Side-chain swaps in a minibinder against a bacterial transposase protein

The target is a bacterial transposase IS200-like domain-containing protein.

Target sequence: MSRPLRIEYPGAFYHVMNRGTNFQKIFIEDADRREFLKLLGETSEIWKIRVHAYCLMDNHYHILIETPVIGLGRAMRHLNGVYTQRFNRKKKRDGALFRGRYRAILVQGDNYLLEIVRYIHMNPAKKREDTHALMNYPWSSNNYYLGKKGKPEWLITSSILNLFSTNINQQKALYKEFITDRIPDEIRRLYSQKKITSHRR

Starting binder sequence: MKKENFTISEIKEIVLILFFGLFDDEPRSPKEILESRLSDEILSRLESDFLEELVELAKEFYKEFEDSDDDEFQESIQERIDRFAR

Here is the predicted structure of the unmutated complex.
């Protein structure tokens, strides 16, 4: 029995996600989210993954992960497995917490990375104009892109922010413009590509 | 049809955003998903007939995602979109 292999190479970026069984919450209280983020940082150190963005919703999560060395599967088994054991012990339950395997989508291209970061960070907002949810949700990495102090050392924001400008003083303002759904003139080059002459099939 | 108004990269972006919206538990129409996530520049070029084609492609990927029993199953949507674009 064979199964499709994940495309893996050193330095690949993945949009990684998982959700609770039967749409159940995987984070019931703030302490659960803090435990997951602590474990994410430990996983990053142990398995040498780099975390560029995250968002923890009640019943699912989204993470942007770079793998400088091949090994996403081991890292994710550790993260999901250890979190499940700690959650079950704390909540006095047993059995599966997640619906099964994590999912990972290979992300290639700088504009894709920017759009995935926007997708992850906008997950708490129902609409683009819901700026309160967008700017104030504590369980995503968005506020660290906006300059919030106390960024975890394992969270890497510089790689994505560098796509906006080599001038560090401009990066966060350009990111803020981007996340509110205006493409800054400074990064328009990432979205400008030759049109293709093709159609469906 | 507006396929020729998009780069392969833009098509991949739209399909991925649609796919992620299907994964999330909150029910939203494809238009709502894209309006909440996608830049106005790309949205302005996206006509309904082509949107329907991209939605069906994203649903196909989502079905494969949901039917898989492998905890490490992943498909390169990029490779699938390349085949679609050819």
């Amino acid at each position: 029995m064979s199964r499709p292999l994940r495309i893996e190479y050193p330095g690949a970026f993945y949009h990684v996600m998982n959700r609770g069984t039967n749409f159940q919450k995987i984070f019931i209280e703030d302490a659960d989210r803090r435990e997951f983020l602590k474990l994410l940082g430990e996983t990053s150190e142990i398995w040498k993954i780099r975390v560029h963005a995250y968002c923890l919703m009640d019943n699912h999560y989204h993470i942007l992960i770079e793998t400088p060395v091949i090994g996403l599967g081991r890292a994710m088994r550790h993260l999901n497995g250890v979190y499940t054991q700690r959650f079950n012990r704390k909540k006095k339950r047993d059995g599966a917490l997640f619906r099964g395997r994590y999912r990972a989508i290979l992300v290639q291209g700088d504009n894709y990375l920017l759009e995935i970061v926007r997708y992850i960070h906008m997950n708490p907002a129902k609409k683009r104009e819901d700026t309160h949810a967008l700017m104030n949700y504590p369980w995503s990495s968005n506020n660290y892109y906006l300059g919030k102090k106390g960024k975890p050392e394992w969270l890497i924001t510089s790689s994505i922010l560098n796509l906006f400008s080599t001038n560090i003083n401009q990066q966060k303002a350009l990111y803020k413009e981007f996340i509110t759904d205006r493409i800054p003139d400074e990064i328009r080059r990432l979205y400008s590509q030759k049109k293709i002459t093709s159609h469906r099939r | 049809m507006k396929k020729e108004n998009f780069t392969i990269s833009e098509i991949k972006e739209i399909v991925l955003i649609l796919f992620f919206g299907l994964f999330d538990d909150e029910p939203r129409s494809p238009k709502e998903i894209l309006e909440s996530r996608l830049s106005d520049e790309i949205l302005s070029r996206l006509e309904s007939d082509f949107l329907e084609e991209l939605v069906e492609l994203a649903k196909e990927f989502y079905k494969e995602f949901e039917d898989s029993d492998d905890d490490e199953f992943q498909e390169s949507i990029q490779e699938r979109i390349d085949r679609f674009a050819r």

All structures and binding outcomes here are computed predictions, not measurements.

1. The first design is E13I/R37H/S76I. Binder Glu13 lies against target Tyr112 and the like-charged Glu115, Arg37 against target Tyr119 and Met122, and Ser76 grazes target Leu106. The design comes out ahead in the prediction and becomes the incumbent. In a shifted pose, Ile13 packs on Glu115, His37 keeps both packing partners and Ile76 makes no steady contact. Relief of charge repulsion may contribute.

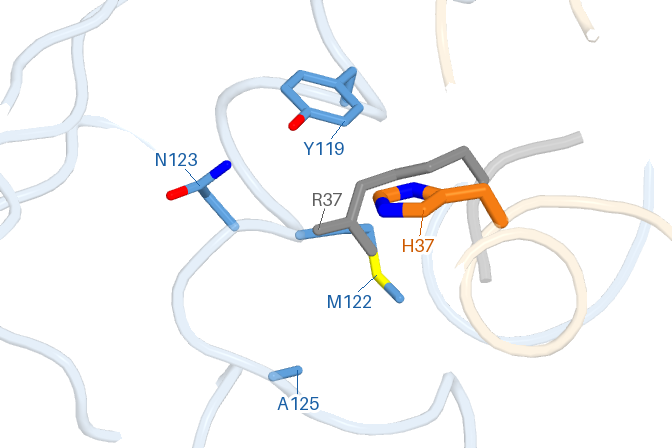
R37H beside target Tyr119 and Met122, with the old side chain gray, the new one orange and target residues blue. Throughout, dashed lines are the polar contacts of just the one model drawn; the text goes by what most predictions agree on, which may be fewer bonds.

2. In D24S/S36D/F65E, binder Asp24 starts out hydrogen-bonded to target His60, His62, Tyr119 and Asn123, while Ser36 touches target Lys127 and Phe65 target Arg103. The swaps are predicted to diminish binding greatly and are dropped. No reliable pose emerges; serine is plausibly too short to sustain the aspartate's network.

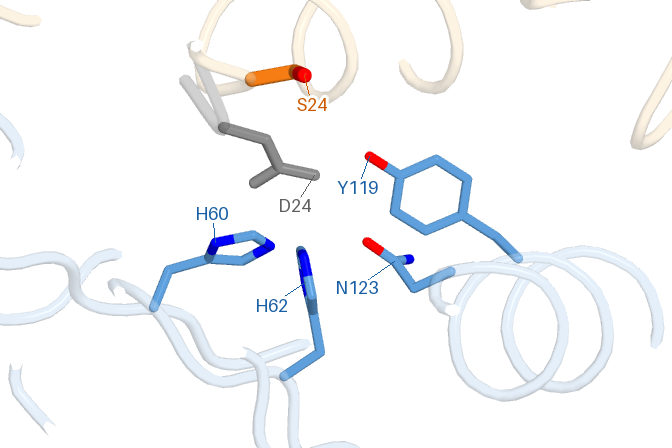
D24S among target His60, His62, Tyr119 and Asn123.

3. R28V/Y62N/F65H replaces the binder's partners for target Lys126, Arg19 and Arg103, respectively. This design falls far behind the incumbent in the prediction. Its placement is uncertain, so losing Tyr62's hydrogen bond or Phe65's nonpolar packing is only a possible cause.

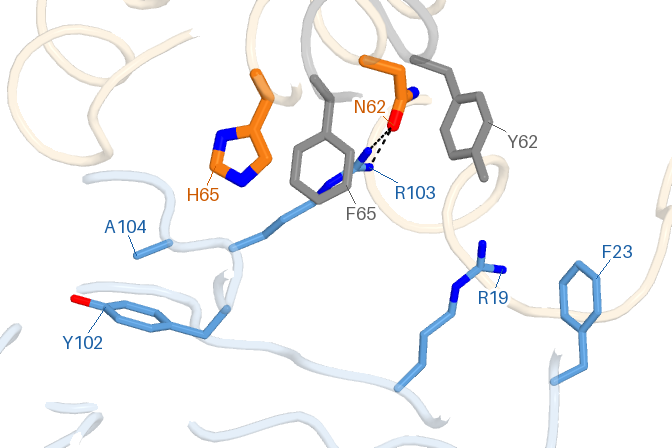
F65H and Y62N near target Arg19 and Arg103.

4. F23W/S36T alters binder Phe23, which rests on target Met17, Asn18 and Arg19, and Ser36, beside target Lys127. The pair is predicted to boost binding and is carried forward. Trp23 additionally reaches target His60, and Thr36 adds target Met122 and Ala125. Both larger side chains probably fill available space.

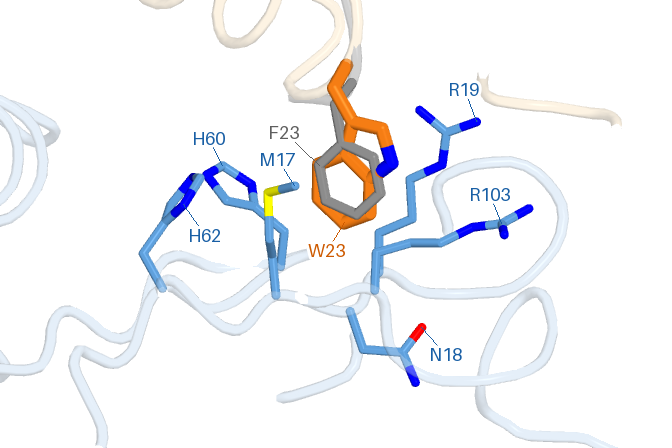
F23W against target Met17, Asn18, Arg19 and His60.

5. F6L/E35K/T36G changes binder Phe6, backbone-bonded to target Ile196, Glu35, at the edge of target Arg128, and the newly placed Thr36. The effect is predicted to be strongly deleterious, and the incumbent stays. The pose moves and none of the replacements holds a steady contact. Glycine removes the threonine's packing and may loosen its helix.

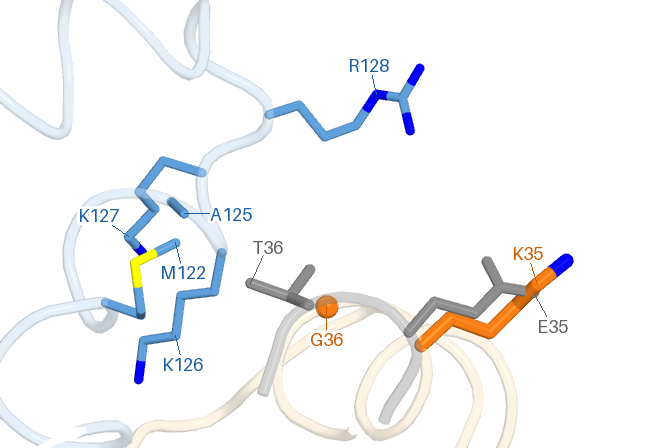
T36G and E35K near target Met122, Lys127 and Arg128.

6. With K12R/I17M/F65W, the affected contacts are binder Lys12 on target Tyr112, Ile17 on target Tyr119, and Phe65 on target Met17 and Arg103. The design comes out behind in the prediction and is set aside. Arg12 disengages, the binder's new Met17 only brushes Tyr119, and Trp65 keeps just Arg103. Altered packing may explain the accompanying shift in pose.

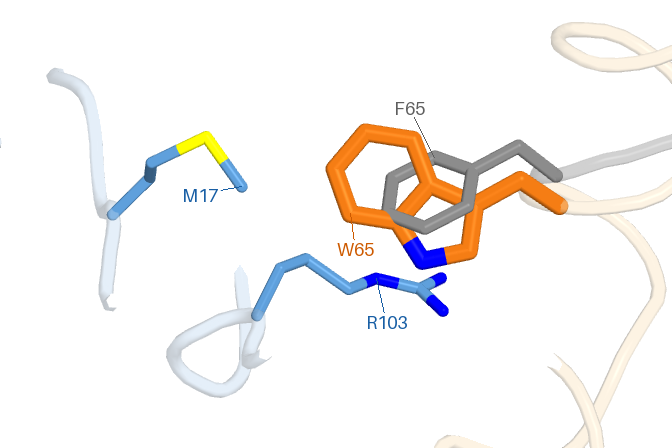
F65W beside target Met17 and Arg103.

7. E66W/D69A/D71E edits three binder acids that form salt bridges: Glu66 with target Arg99, Asp69 with target Arg3 and Arg101, and Asp71 with target Arg6. Predicted binding diminishes sharply, leaving the incumbent in place. No dependable pose is found, but removing two negative charges opposite so many arginines is a likely cost.

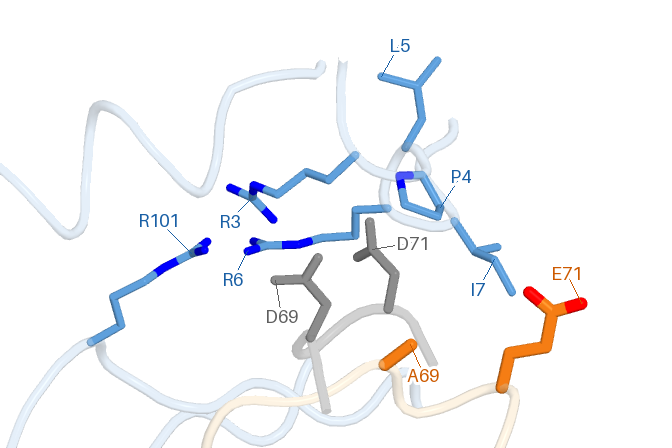
D71E and D69A, laid onto the earlier design's pose, near target Arg3, Arg6 and Arg101.

8. I17Y/D70W/D71Y replaces binder Ile17, on target Tyr119, and the aspartates pairing with target Arg6 and, for Asp70, also Arg103. The prediction puts it far behind, so it is discarded. In a displaced pose, Tyr17 hydrogen-bonds to target Glu115, Trp70 retains only target Ala104 and Tyr71 disengages. Bulky neutral rings seem to suit this basic patch poorly.

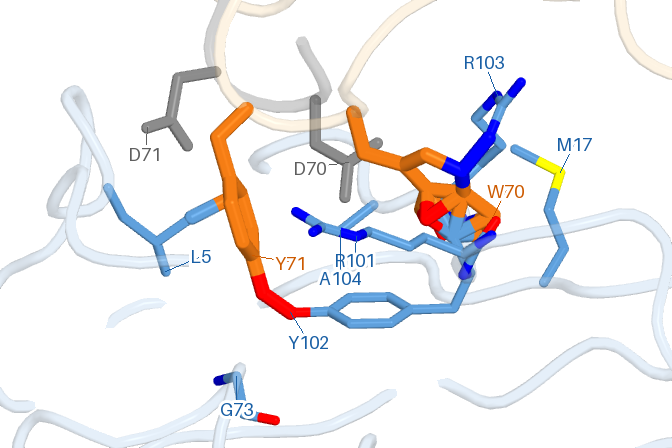
D70W and D71Y near target Arg101, Arg103 and Ala104.

9. Before E66Y/Q74L/E75L, binder Glu66 pairs with target Arg99, Gln74 touches target Leu106, and Glu75 has no steady partner. The swaps are predicted to be highly deleterious and are not kept. The binder shifts, with Tyr66 hydrogen-bonded to target Arg19, Leu74 on target Ala104 and Ile105, and Leu75 skimming target Pro4. These contacts apparently cannot replace the salt bridge.

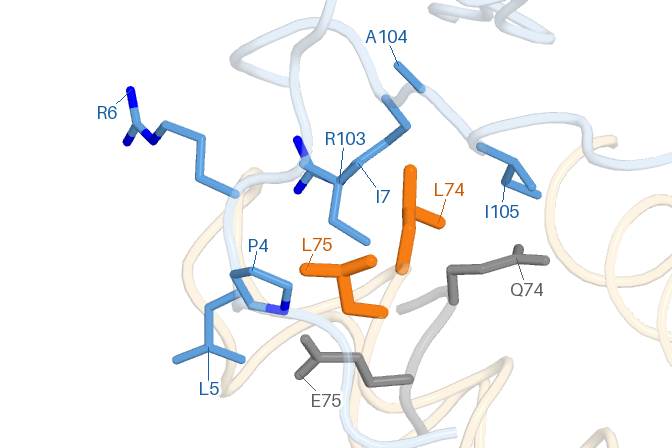
Q74L and E75L near target Pro4, Ala104 and Ile105.

10. K12F/T36V alters binder Lys12, on target Tyr112, and Thr36, on target Met122, Ala125 and Lys127. It is predicted to diminish binding, and the incumbent stands. Phe12 gains target Ile105, but Val36 keeps only Lys127. Since valine and threonine have similar shapes, the hydroxyl may matter.

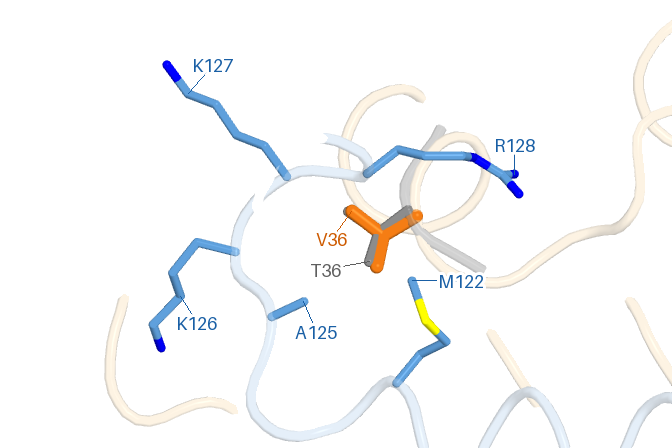
T36V near target Met122, Ala125 and Lys127.

11. In K3I/S9T, binder Lys3 initially brushes target Ile196 and Ser9 hydrogen-bonds to target Asn111. The predicted effect is neutral, and neither swap is retained. Ile3 makes no steady contact and Thr9 loses the bond, suggesting that these contacts contribute little.

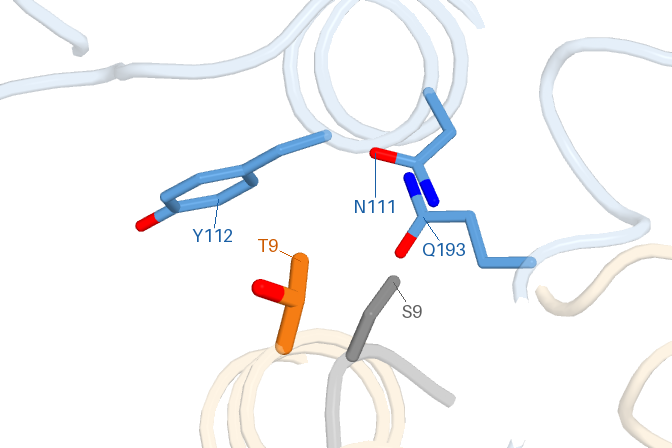
S9T beside target Asn111 and Tyr112.

12. R28I/D70S/E72D changes binder Arg28, bonded to the backbone of target Ala125 and Lys126, Asp70, paired with target Arg6 and Arg103, and the unengaged Glu72. The design draws level in the prediction and is not adopted. Ile28 still touches Lys126, Ser70 loses both salt bridges and Asp72 meets target Pro4. New bridges from binder Glu26 to target Lys126 and binder Asp71 to target Arg101 may compensate.

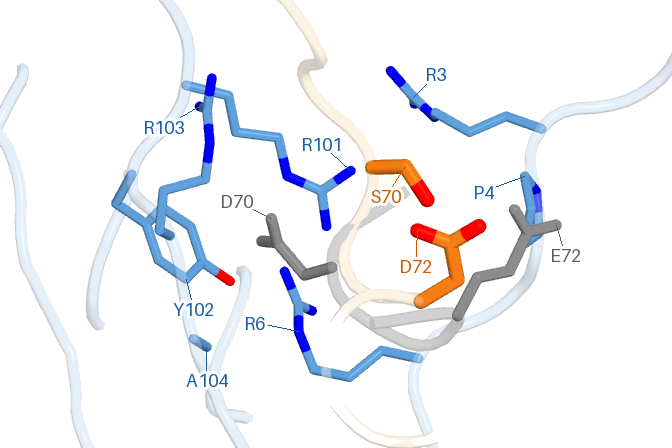
D70S and E72D near target Pro4, Arg6 and Arg103.

13. S39Y/E41M replaces binder Ser39, on target Ile183, and Glu41, salt-bridged to target Arg188. Predicted binding is essentially unchanged, so the incumbent remains. Tyr39 spreads across target Glu115, Arg118, Phe178, Asp181 and Ile183, while Met41 settles on Ile183. The added packing perhaps just offsets the lost charge pair.

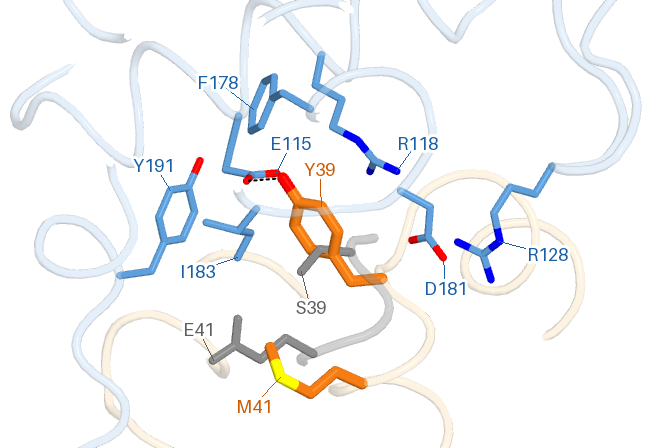
S39Y and E41M near target Glu115, Arg118 and Ile183.

14. E41D/L43R/Q74S involves the same binder Glu41, along with Leu43, which has no steady partner, and Gln74, on target Leu106. The combination is predicted to be beneficial and becomes the incumbent. Asp41 preserves the bridge to target Arg188, Arg43 stays unengaged, and Ser74 hydrogen-bonds to the Leu106 backbone. That new bond could account for the gain, though no swap is isolated.

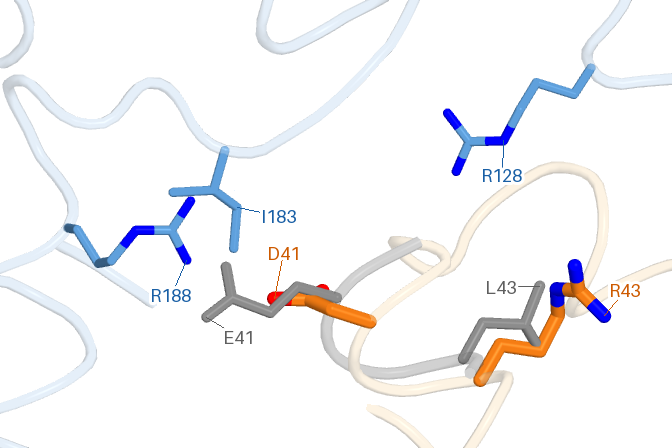
E41D and L43R near target Ile183 and Arg188.

15. F20D/W23D/E66Y changes binder Phe20, packed among target His15, Met17, Ile105, Ile116 and Tyr119, Trp23, on target Met17 through Arg19, and Glu66, paired with target Arg19 and Arg99. It comes out behind in the prediction and is dropped. Both new aspartates form salt bridges with Arg19 and Tyr66 hydrogen-bonds to Arg99, but the pose shifts and binder Asp24 loses much of its network. Charge pairs seem a poor substitute for nonpolar packing here.

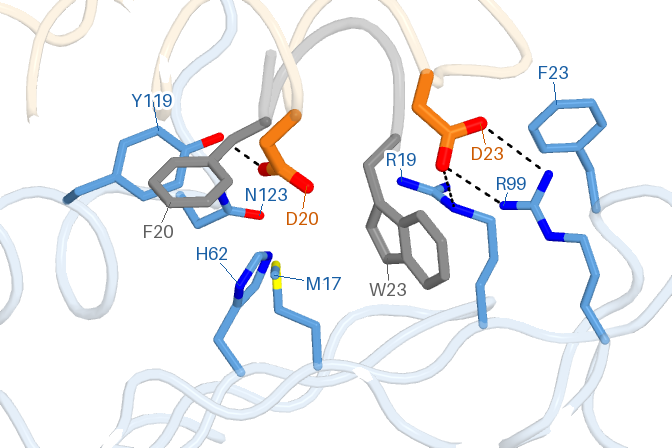
F20D and W23D near target Met17, Arg19 and Tyr119.

16. F20L/F65L/E72D revisits binder Phe20 in that pocket, Phe65 on target Arg103, and Glu72, loosely touching target Ile7 and Ala104. The swaps are predicted to boost binding and are carried forward. Leu20 keeps target His15, Met17 and Tyr119, Leu65 keeps Arg103, and Asp72 engages target Arg6 and the Ile7 backbone. Smaller nonpolar side chains may seat better, although the individual contributions are unresolved.

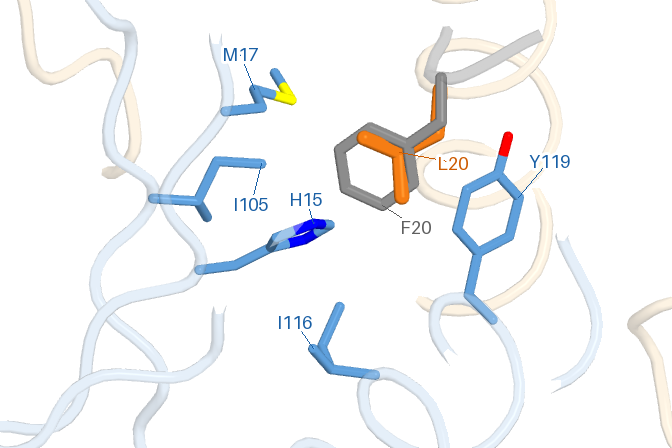
F20L among target His15, Met17 and Tyr119.

17. L16V/E26P/D67E alters binder Leu16, on target Ile116, and two acids without steady partners. The result is predicted to be neutral, and the incumbent holds. Val16 moves to target Tyr112 while Pro26 and Glu67 remain unengaged, suggesting some tolerance at these sites.

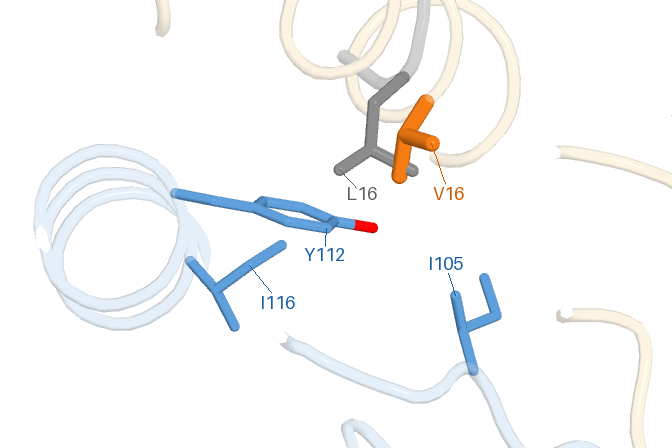
L16V near target Tyr112 and Ile116.

18. K12Q/D40K replaces binder Lys12, on target Tyr112, and Asp40, which grazes target Asp181. The prediction puts it neither ahead nor behind, and it is not kept. Gln12 disengages and Lys40 remains marginal, so neither contact appears essential.

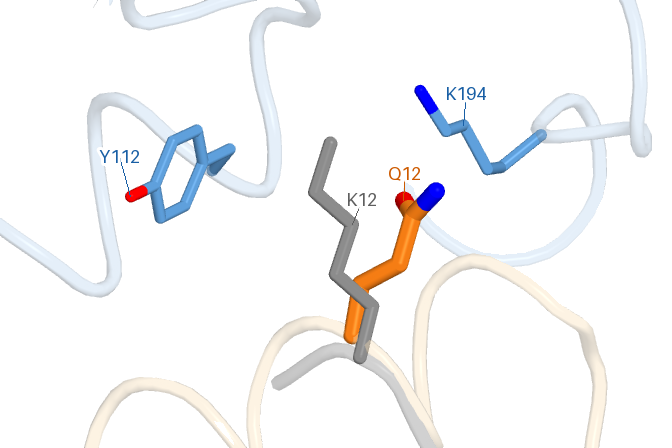
K12Q near target Tyr112 and Lys194.

The best design overall is design 16, which comes out far ahead of the start in the prediction and has a confidently modelled interface. It carries E13I/F20L/F23W/S36T/R37H/E41D/L43R/F65L/E72D/Q74S/S76I.

Final binder sequence: MKKENFTISEIKIIVLILFLGLWDDEPRSPKEILETHLSDDIRSRLESDFLEELVELAKEFYKELEDSDDDDFSEIIQERIDRFAR

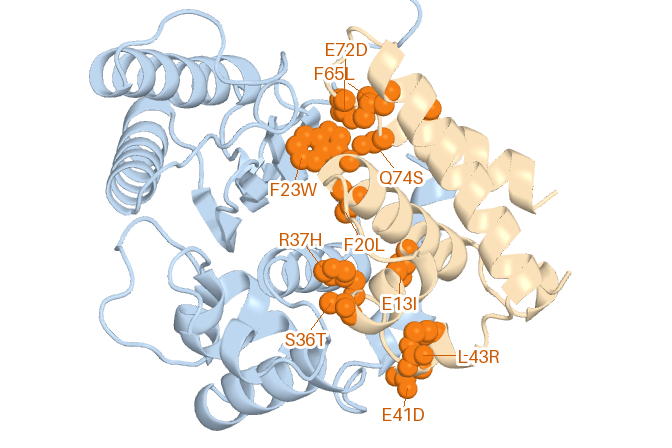
The whole final complex, with the target pale blue, the binder pale orange and side chains that differ from the start as orange spheres.

Although the swaps come in groups, a pattern emerges. The predictions favor a nonpolar face on the binder's first helix: Ile13 by target Glu115, Ile17 and Leu20 against target Tyr119, and Trp23 over target Met17 through Arg19. Beside it, they favor binder Asp24 bonding to target His62, Tyr119 and Asn123. Binder Thr36 and His37 suit the surface around target Met122, Leu65 suits target Arg103, and Ser74 suits the target's Leu106 backbone.

The target's arginines call for acids, with binder Asp41 at Arg188, Glu66 at Arg19 and Arg99, and Asp71 and Asp72 at Arg6. The predictions disfavor designs that put charge at binder positions 20 and 23, polar or bulkier residues at 65, aromatic rings at 66, 70 and 71, or glycine, valine or aspartate at 36.